# Editing a helical minibinder against a halobacterial metallo-beta-lactamase domain protein

A histidine sat at the heart of this site, with acidic side chains, an arginine and a hydrophobic patch nearby. It belonged to our target, a metallo-beta-lactamase domain-containing protein from Halobacteria.

The target sequence: MTVTAVADGVYTIQFDHVRVFVIEDRPTGATTLVDAAFPDDGEELVEILESEFGGVDRLVITHGDEGHFGGTPAVLDAFDPELLVPGGAKGFYDALDVEADRHFRHDDVLDGGIRIVQVPGHTVANSGLLLEDDGVFIAGDVVEGSDRRGLPPGFLVPPAAQFNDLSHEEAERNLVKLFEYDIETVLVSHGTHVEEDPLGKLDDWLIDRQWTLSY

The starting binder, with two helices and 65 residues: SKEDEEIIGILQELIEILNNIIEFLREKVREYKGKDKKLAKSLDIIVDELKFIVFVSRYVIRQLQ

Predicted structure:
Amino acid sequence: MTVTAVADGVYTIQFDHVRVFVIEDRPTGATTLVDAAFPDDGEELVEILESEFGGVDRLVITHGDEGHFGGTPAVLDAFDPELLVPGGAKGFYDALDVEADRHFRHDDVLDGGIRIVQVPGHTVANSGLLLEDDGVFIAGDVVEGSDRRGLPPGFLVPPAAQFNDLSHEEAERNLVKLFEYDIETVLVSHGTHVEEDPLGKLDDWLIDRQWTLSY
Amino acid sequence: SKEDEEIIGILQELIEILNNIIEFLREKVREYKGKDKKLAKSLDIIVDELKFIVFVSRYVIRQLQ
């Protein structure tokens, strides 16, 4: 079984090329699915959600890449969850003929104490979810585990520049925003999570001390 | 050790050279972004590859210290 607990009330569902997250056990919050994997994963995703979680109440899409929204139709058909997508999720709407229930923006707080942190880079609407009480950041593609790119594991890096809408410099500059938040753990859609000093492990990539950290 | 110190020194020099190249290429990416999108993207990919080398170089230095 590919379901793994990764933090208090936070679970992963692992697929071949991406993982998605389920947030559960919030006092008044809905059971929330974060991303929906690839289209081909949708049937398996629905089966796992039903058997392990009894379905889901809310689906949050982090950004407009197919590997993150692909199973959305299957999840909507099975559970009719509240669908939340970022404002400006062009790739999502280019691909799917559905209407989201809500479009979130940077620093919105969702029911259950979940803060949206948007960090343009990979996409313009690139978003992660911060569980502030726990210091847990579900990054989407804001950052990846370093091993996803073939580097030693245990660090955080941006996705490769060939996949980014913004320039490498712009994306890196925007990542500095994460240092404004109290983040203890970063959970990634790709690569190995970083559970100790994640901002320090990101700073190892950003550390180009003379001119990339001009903030 | 002496050998470790020599490797560290060489890698530090490499990092300095690469950071200078990265800065130059970033200026060119900014310059071409609205003029030649394909060239700007290609240069941006090169920057990313150089950052990769800088990262690995710093990682090795840390292992030797």
């Amino acid at each position: 079984m590919t379901v793994t607990a990764v933090a208090d009330g936070v679970y992963t569902i692992q697929f071949d090329h991406v993982r998605v997250f389920v947030i559960e056990d919030r006092p008044t919050g809905a059971t929330t699915l974060v991303d929906a994997a690839f289209p081909d994963d949708g049937e398996e995703l629905v089966e796992i959600l039903e058997s392990e979680f009894g379905g889901v109440d809310r689906l949050v899409i982090t950004h407009g890449d197919e590997g993150h929204f692909g199973g959305t139709p299957a999840v909507l058909d099975a559970f009719d969850p509240e669908l939340l997508v970022p404002g400006g999720a062009k790739g999502f709407y280019d691909a799917l003929d559905v209407e989201a229930d809500r479009h979130f923006r940077h620093d919105d707080v969702l029911d259950g104490g979940i803060r949206i942190v948007q960090v343009p880079g990979h996409t313009v609407a690139n978003s992660g979810l911060l569980l502030e009480d726990d210091g847990v950041f579900i990054a989407g593609d804001v950052v990846e585990g370093s091993d996803r790119r073939g580097l030693p594991p245990g660090f955080l890096v941006p996705p490769a520049a060939q996949f980014n809408d913004l320039s490498h410099e712009e994306a890196e500059r925007n990542l500095v925003k994460l240092f404004e938040y109290d983040i203890e753990t970063v959970l990634v859609s790709h690569g190995t999570h970083v559970e100790e000093d994640p901002l320090g492990k990101l700073d190892d990539w950003l550390i180009d001390r003379q001119w990339t950290l001009s903030y | 050790s002496k050998e470790d110190e020599e490797i560290i020194g060489i890698l530090q020099e490499l990092i300095e050279i690469l950071n200078n190249i990265i800065e130059f290429l970033r200026e060119k990416v900014r310059e071409y972004k609205g003029k030649d999108k394909k060239l700007a993207k290609s240069l941006d990919i090169i920057v990313d590859e150089l950052k990769f080398i800088v990262f690995v170089s710093r990682y090795v230095i840390r292992q030797l210290q």

Every structure and verdict here came from prediction, and no affinity was measured. Each mutant was made from, and compared with, the best design so far, called the baseline. Residues numbered above 100, like that histidine, His168, belong to the target, and the rest to the binder.

## 1. Arg26Thr and Val29Leu

With Arg26Thr and Val29Leu, predicted binding was weaker. Arg26 had hydrogen-bonded to the target's His168 and paired with Glu172, and threonine did neither, while Leu29 found no lasting partner. The binder also shifted and Lys51 lost its salt bridge, so the cost may have arisen beyond the edited positions.

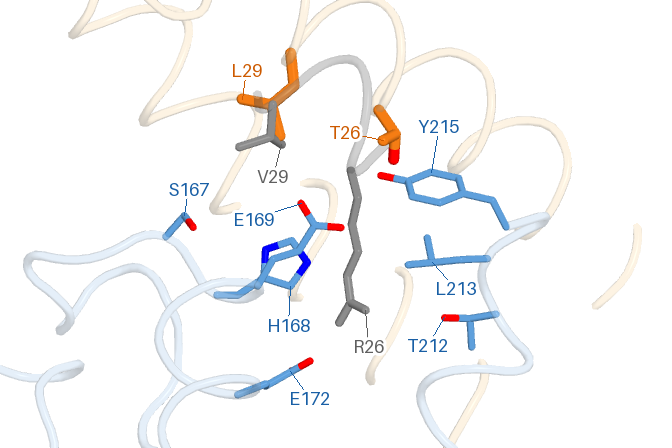
Arg26Thr and Val29Leu near His168, Glu169 and Glu172, with old side chains gray, new ones orange and target residues blue. In every panel, a dashed line is a polar contact in that particular model; the description keeps to bonds found in a majority of the models.

## 2. Ile22Tyr, Glu23Arg, Lys51Thr and Arg58Glu

Together, Ile22Tyr, Glu23Arg, Lys51Thr and Arg58Glu greatly reduced predicted binding. Thr51 still touched His168 and Trp205, but lacked lysine's salt bridge to Glu172 and hydrogen bond to the Trp205 backbone. Position 58 left Ile207, Arg23 reached Tyr215, and Tyr22 stayed unengaged. Removing positive charges from helix 2, beside an acidic surface, plausibly contributed.

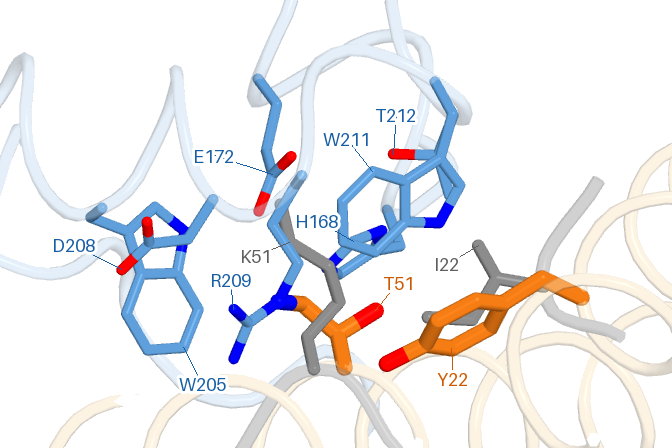
Lys51Thr and Ile22Tyr, with the target's His168, Glu172 and Trp205.

## 3. Glu23Trp, Arg30Lys, Phe55Val and Tyr59Ile

The modelled interface deteriorated under Glu23Trp, Arg30Lys, Phe55Val and Tyr59Ile. Phe55 had covered Leu151, Phe155, Asp204 and Trp205, whereas valine reached only Trp205, and Ile59 let go of Pro152. Lys30 preserved the bridge to Glu169 and Trp23 had no stable contact, leaving thinner hydrophobic packing as the likely cause.

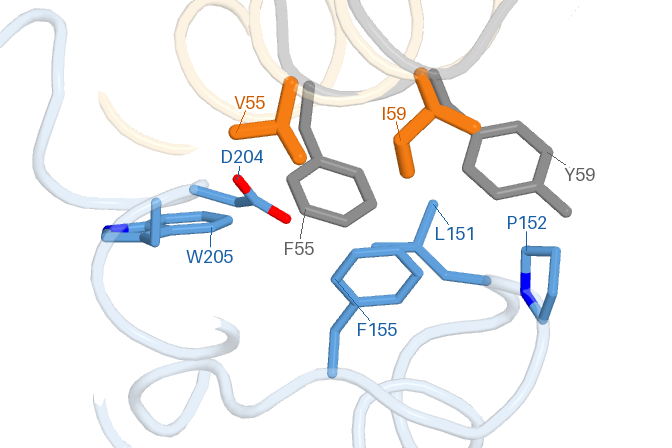
Phe55Val and Tyr59Ile beside the target's Pro152, Phe155 and Trp205.

## 4. Asp44Arg, Ile45Leu, Lys51Phe and Phe55Leu

Predicted binding was far weaker with Asp44Arg, Ile45Leu, Lys51Phe and Phe55Leu. The original residues had lined helix 2, meeting Gln162, His168, Glu172 and the hydrophobic patch. This mutant could not be placed reliably, so there were no new contacts to interpret.

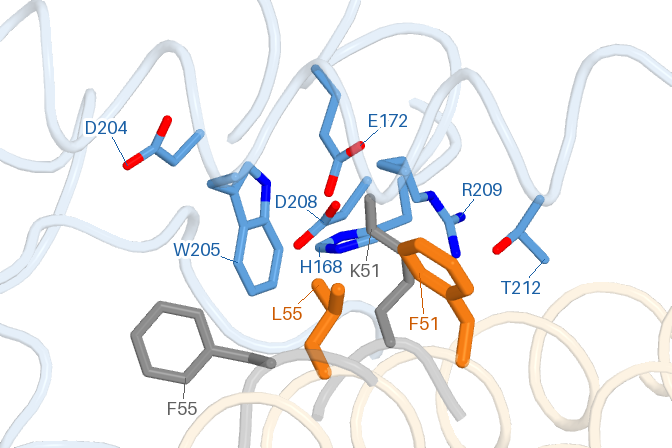
Lys51Phe and Phe55Leu, shown with the target's His168, Glu172 and Trp205.

## 5. Glu23Tyr and Asp48Phe

The pair Glu23Tyr and Asp48Phe was expected to reduce affinity. Asp48 had formed a salt bridge with Arg149 and hydrogen bonds to His168 and the Ala161 backbone. Phenylalanine lay against Pro159 through Ala161, His168 and Trp205, and Tyr23 met Thr212. The added packing apparently could not replace those polar bonds.

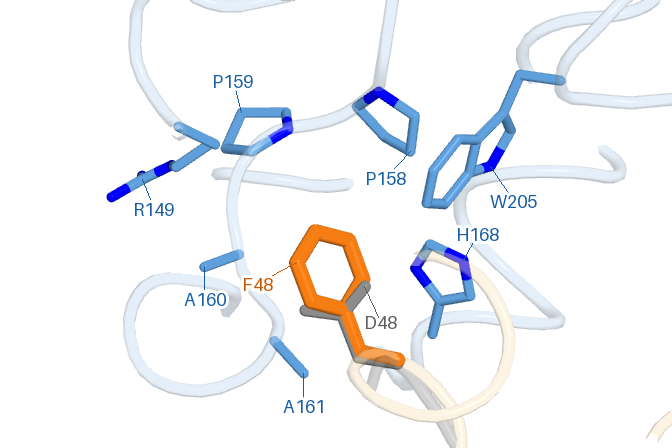
Asp48Phe among the target's Arg149, Ala161, His168 and Trp205.

## 6. Glu23Met

Glu23Met alone left predicted binding essentially unchanged. Neither side chain at this helix 1 position held onto the target, which probably explained the indifference.

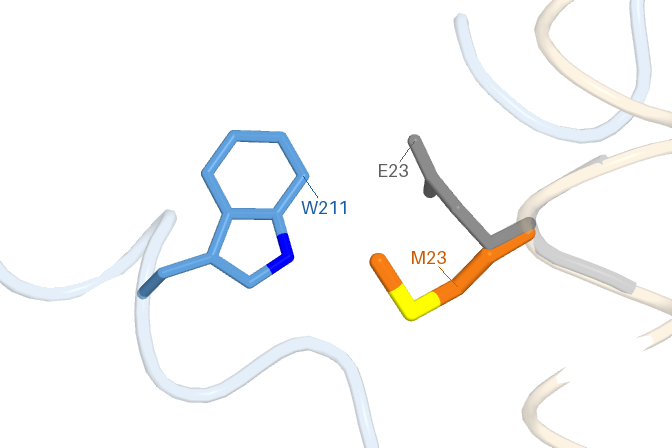
Glu23Met, with the target's Trp211.

## 7. Asn19Leu and Val47Tyr

With Asn19Leu and Val47Tyr, the modelled interface fared about the same. Tyrosine extended beyond valine's contact with His168 to touch Glu169 and hydrogen-bond to Glu172. However, position 19 lost its hydrogen bond to Asp208, and Arg26 its bonds to His168 and Glu172. Gains and losses may have cancelled, and the starting design remained the baseline.

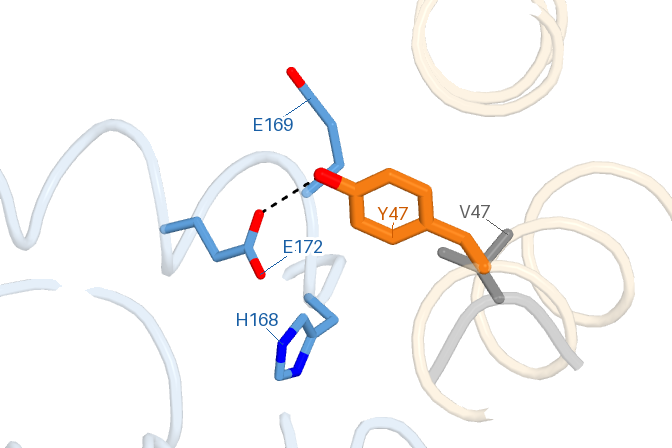
Val47Tyr beside the target's His168, Glu169 and Glu172.

## 8. Phe52Gln

Phe52Gln made predicted binding stronger. On helix 2, phenylalanine had rested only against Leu151. Glutamine kept that contact, added packing against Arg149 and Trp205, and hydrogen-bonded to Arg149. An amide seemed to suit this border between charged and hydrophobic surface, and the mutant became the baseline.

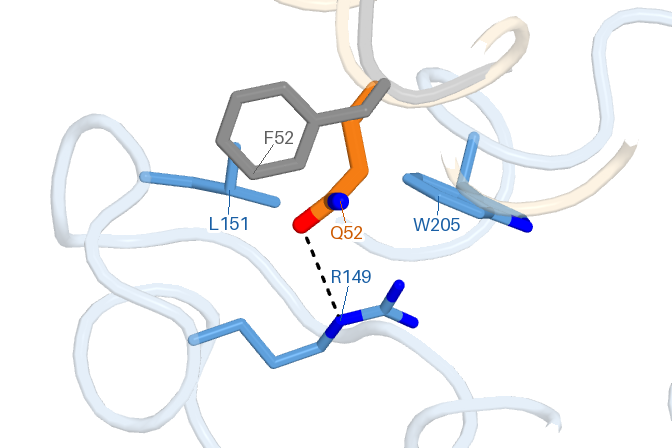
Phe52Gln with the target's Arg149, Leu151 and Trp205.

## 9. Arg26Glu and Lys51Arg

Predicted binding improved with Arg26Glu and Lys51Arg. Arg51 retained lysine's bonds to Glu172 and the Trp205 backbone, and also lay against the target's Arg209. Position 26 traded its bridge to Glu172 for one to Arg209. That pairing may have offset the like charges now facing both new residues. Neither edit was tested alone, and both were carried forward.

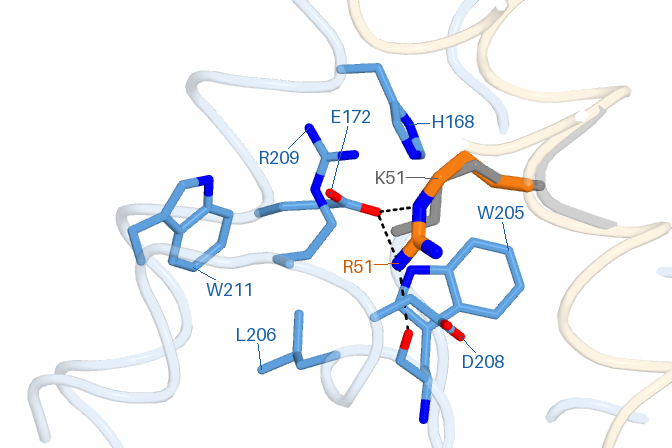
Lys51Arg among the target's Glu172, Trp205 and Arg209.

## 10. Asp44Leu, Ile45Leu, Gln52Met and Tyr59Ile

Combining Asp44Leu, Ile45Leu, Gln52Met and Tyr59Ile sharply reduced predicted binding. Positions 45, 52 and 59 kept their packing partners, but Leu44 could not reproduce aspartate's hydrogen bond to the His168 backbone. Lys33 also lost Glu170, and Lys41 its bond to the Ala161 backbone, suggesting that a polar network had loosened.

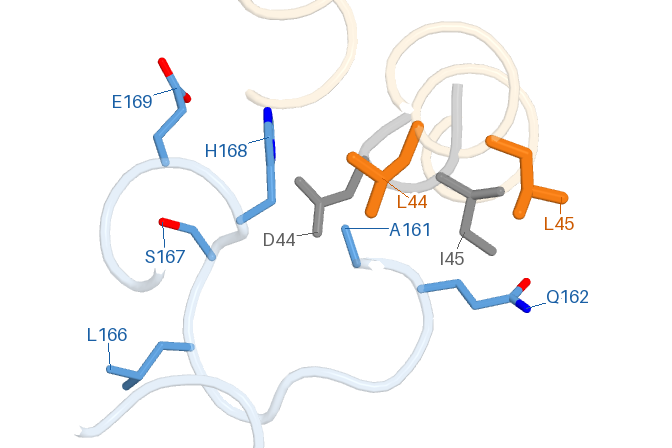
Asp44Leu and Ile45Leu near the target's Ala161, Gln162 and His168.

## 11. Glu16Gly, Glu23Asp, Lys33Glu and Val60Ile

Expected affinity hardly moved with Glu16Gly, Glu23Asp, Lys33Glu and Val60Ile. Reversing the charge at 33 broke its bridge to Glu170, while the other positions had little or no contact before or after. That bridge therefore looked dispensable, and the baseline stood.

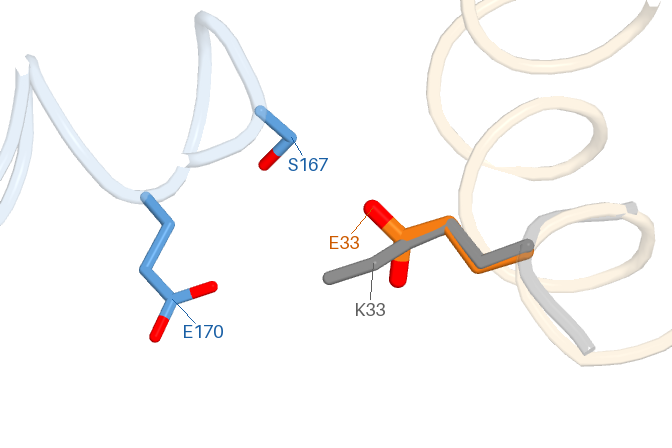
Lys33Glu with the target's Ser167 and Glu170.

## 12. Glu23Lys and Asp44Thr

Glu23Lys with Asp44Thr weakened predicted binding. Threonine touched Ala161 but gave up Ser167 and His168, including the backbone hydrogen bond, and Lys41 again lost its bond to Ala161. Since Glu23 had merely grazed Gln210, the edit at 44 was the likelier cause.

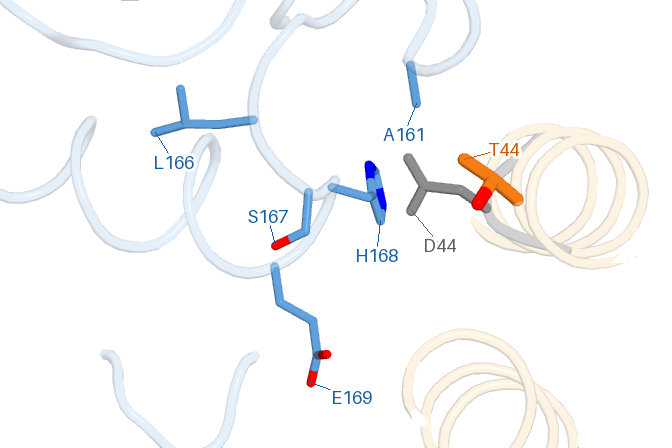
Asp44Thr beside the target's Ala161, Ser167 and His168.

## 13. Arg30Lys, Asp44Thr, Asp48Val and Phe55Trp

The modelled interface deteriorated severely with Arg30Lys, Asp44Thr, Asp48Val and Phe55Trp. No dependable binding arrangement emerged. Losing both aspartates that had met His168 was a plausible reason, though the larger ring at 55 could also have mattered.

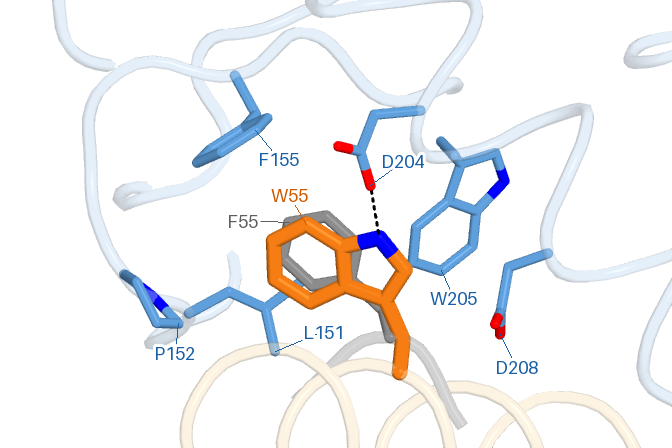
Phe55Trp, shown with the target's Leu151, Phe155 and Trp205.

## 14. Glu23Asp

After Glu23Asp, predicted binding stayed about level. The shorter side chain lost only a glancing touch with Gln210, apparently of little value, and the edit was not kept.

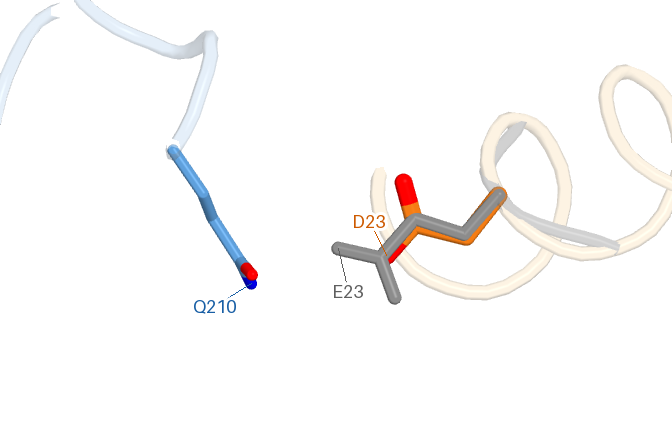
Glu23Asp and the target's Gln210.

## 15. Asp48Leu and Tyr59Phe

Asp48Leu and Tyr59Phe were expected to lower affinity. Phe59 still covered Pro152 and Phe155. Leu48 sat against Arg149, but without the salt bridge or the hydrogen bond to Ala161. New contacts from Lys33 and Lys37 to Asp165 seemingly did not make up for the missing carboxylate.

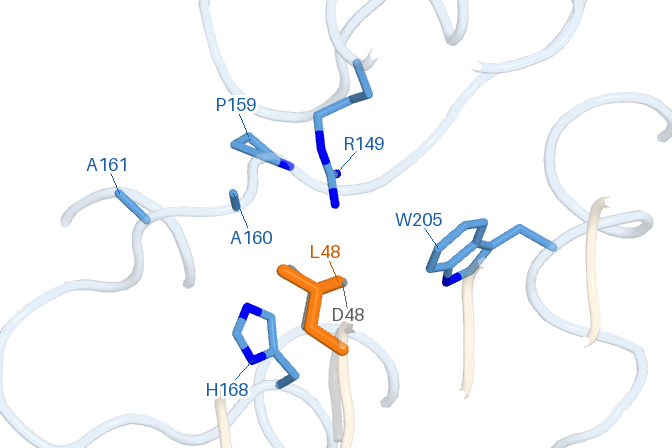
Asp48Leu among the target's Arg149, Ala161 and His168.

## 16. Glu27Lys, Val47Ala, Ile53Thr and Val56Leu

The modelled interface improved with Glu27Lys, Val47Ala, Ile53Thr and Val56Leu. Leu56 packed against Pro152 and Ala47 against His168, where the valines had only brushed them, and Glu26 gained a hydrogen bond to His168. Positions 27 and 53 remained without steady partners. A closer fit may have helped, though no edit could be credited alone. All four entered the baseline.

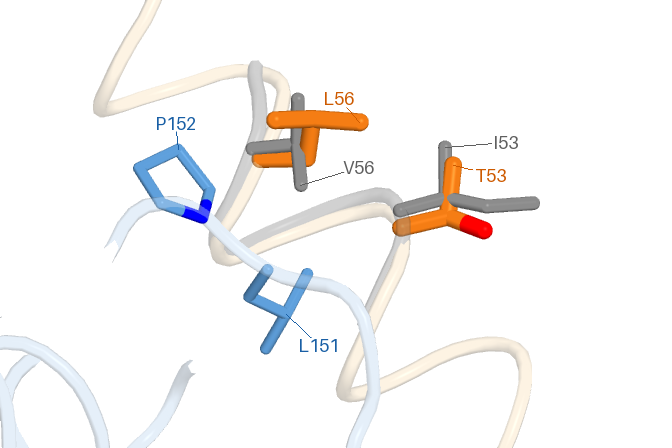
Val56Leu and Ile53Thr, with the target's Leu151 and Pro152.

## 17. Arg58Lys and Tyr59His

Predicted binding was reduced by Arg58Lys and Tyr59His. Lys58 kept the bridge to Asp208, and His59 still met Pro152 and Phe155, so their own contacts did not explain the result. Elsewhere, Asn19 lost Asp208 and Arg51 lost His168, which may have contributed.

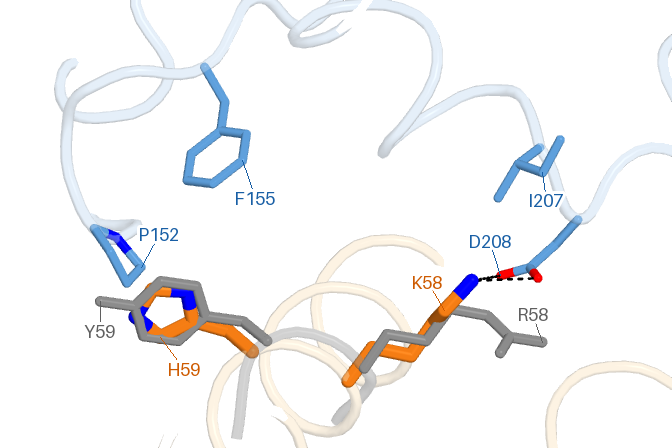
Arg58Lys and Tyr59His near the target's Pro152, Phe155 and Asp208.

## The final design and what the target wanted

Mutant 16 was the best overall, with far stronger predicted binding than the start and a confidently modelled interface. It carried Arg26Glu, Glu27Lys, Val47Ala, Lys51Arg, Phe52Gln, Ile53Thr and Val56Leu.

Its sequence: SKEDEEIIGILQELIEILNNIIEFLEKKVREYKGKDKKLAKSLDIIADELRQTVFLSRYVIRQLQ

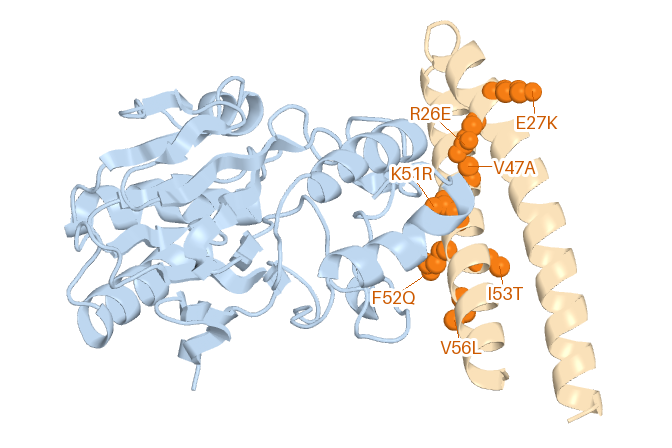
The final complex, with the target pale blue, the binder pale orange and side chains that differ from the start as orange spheres.

The predictions favored a polar center on helix 2: aspartate at 44 for the His168 backbone, aspartate at 48 and glutamine at 52 for Arg149, and a long positive side chain at 51 for Glu172, best as arginine accompanied by Glu26. Farther along, they favored Phe55 and Tyr59 over the hydrophobic patch, with Leu56 against Pro152 and Arg58 paired with Asp208, though that evidence came from combined edits.

Position 23 and the bridge from 33 appeared to matter little. The predictions disfavored mutants that shrank the aromatic side chains at 55 and 59, removed the charge at 51, or replaced either central aspartate, even when the replacement offered more hydrophobic packing.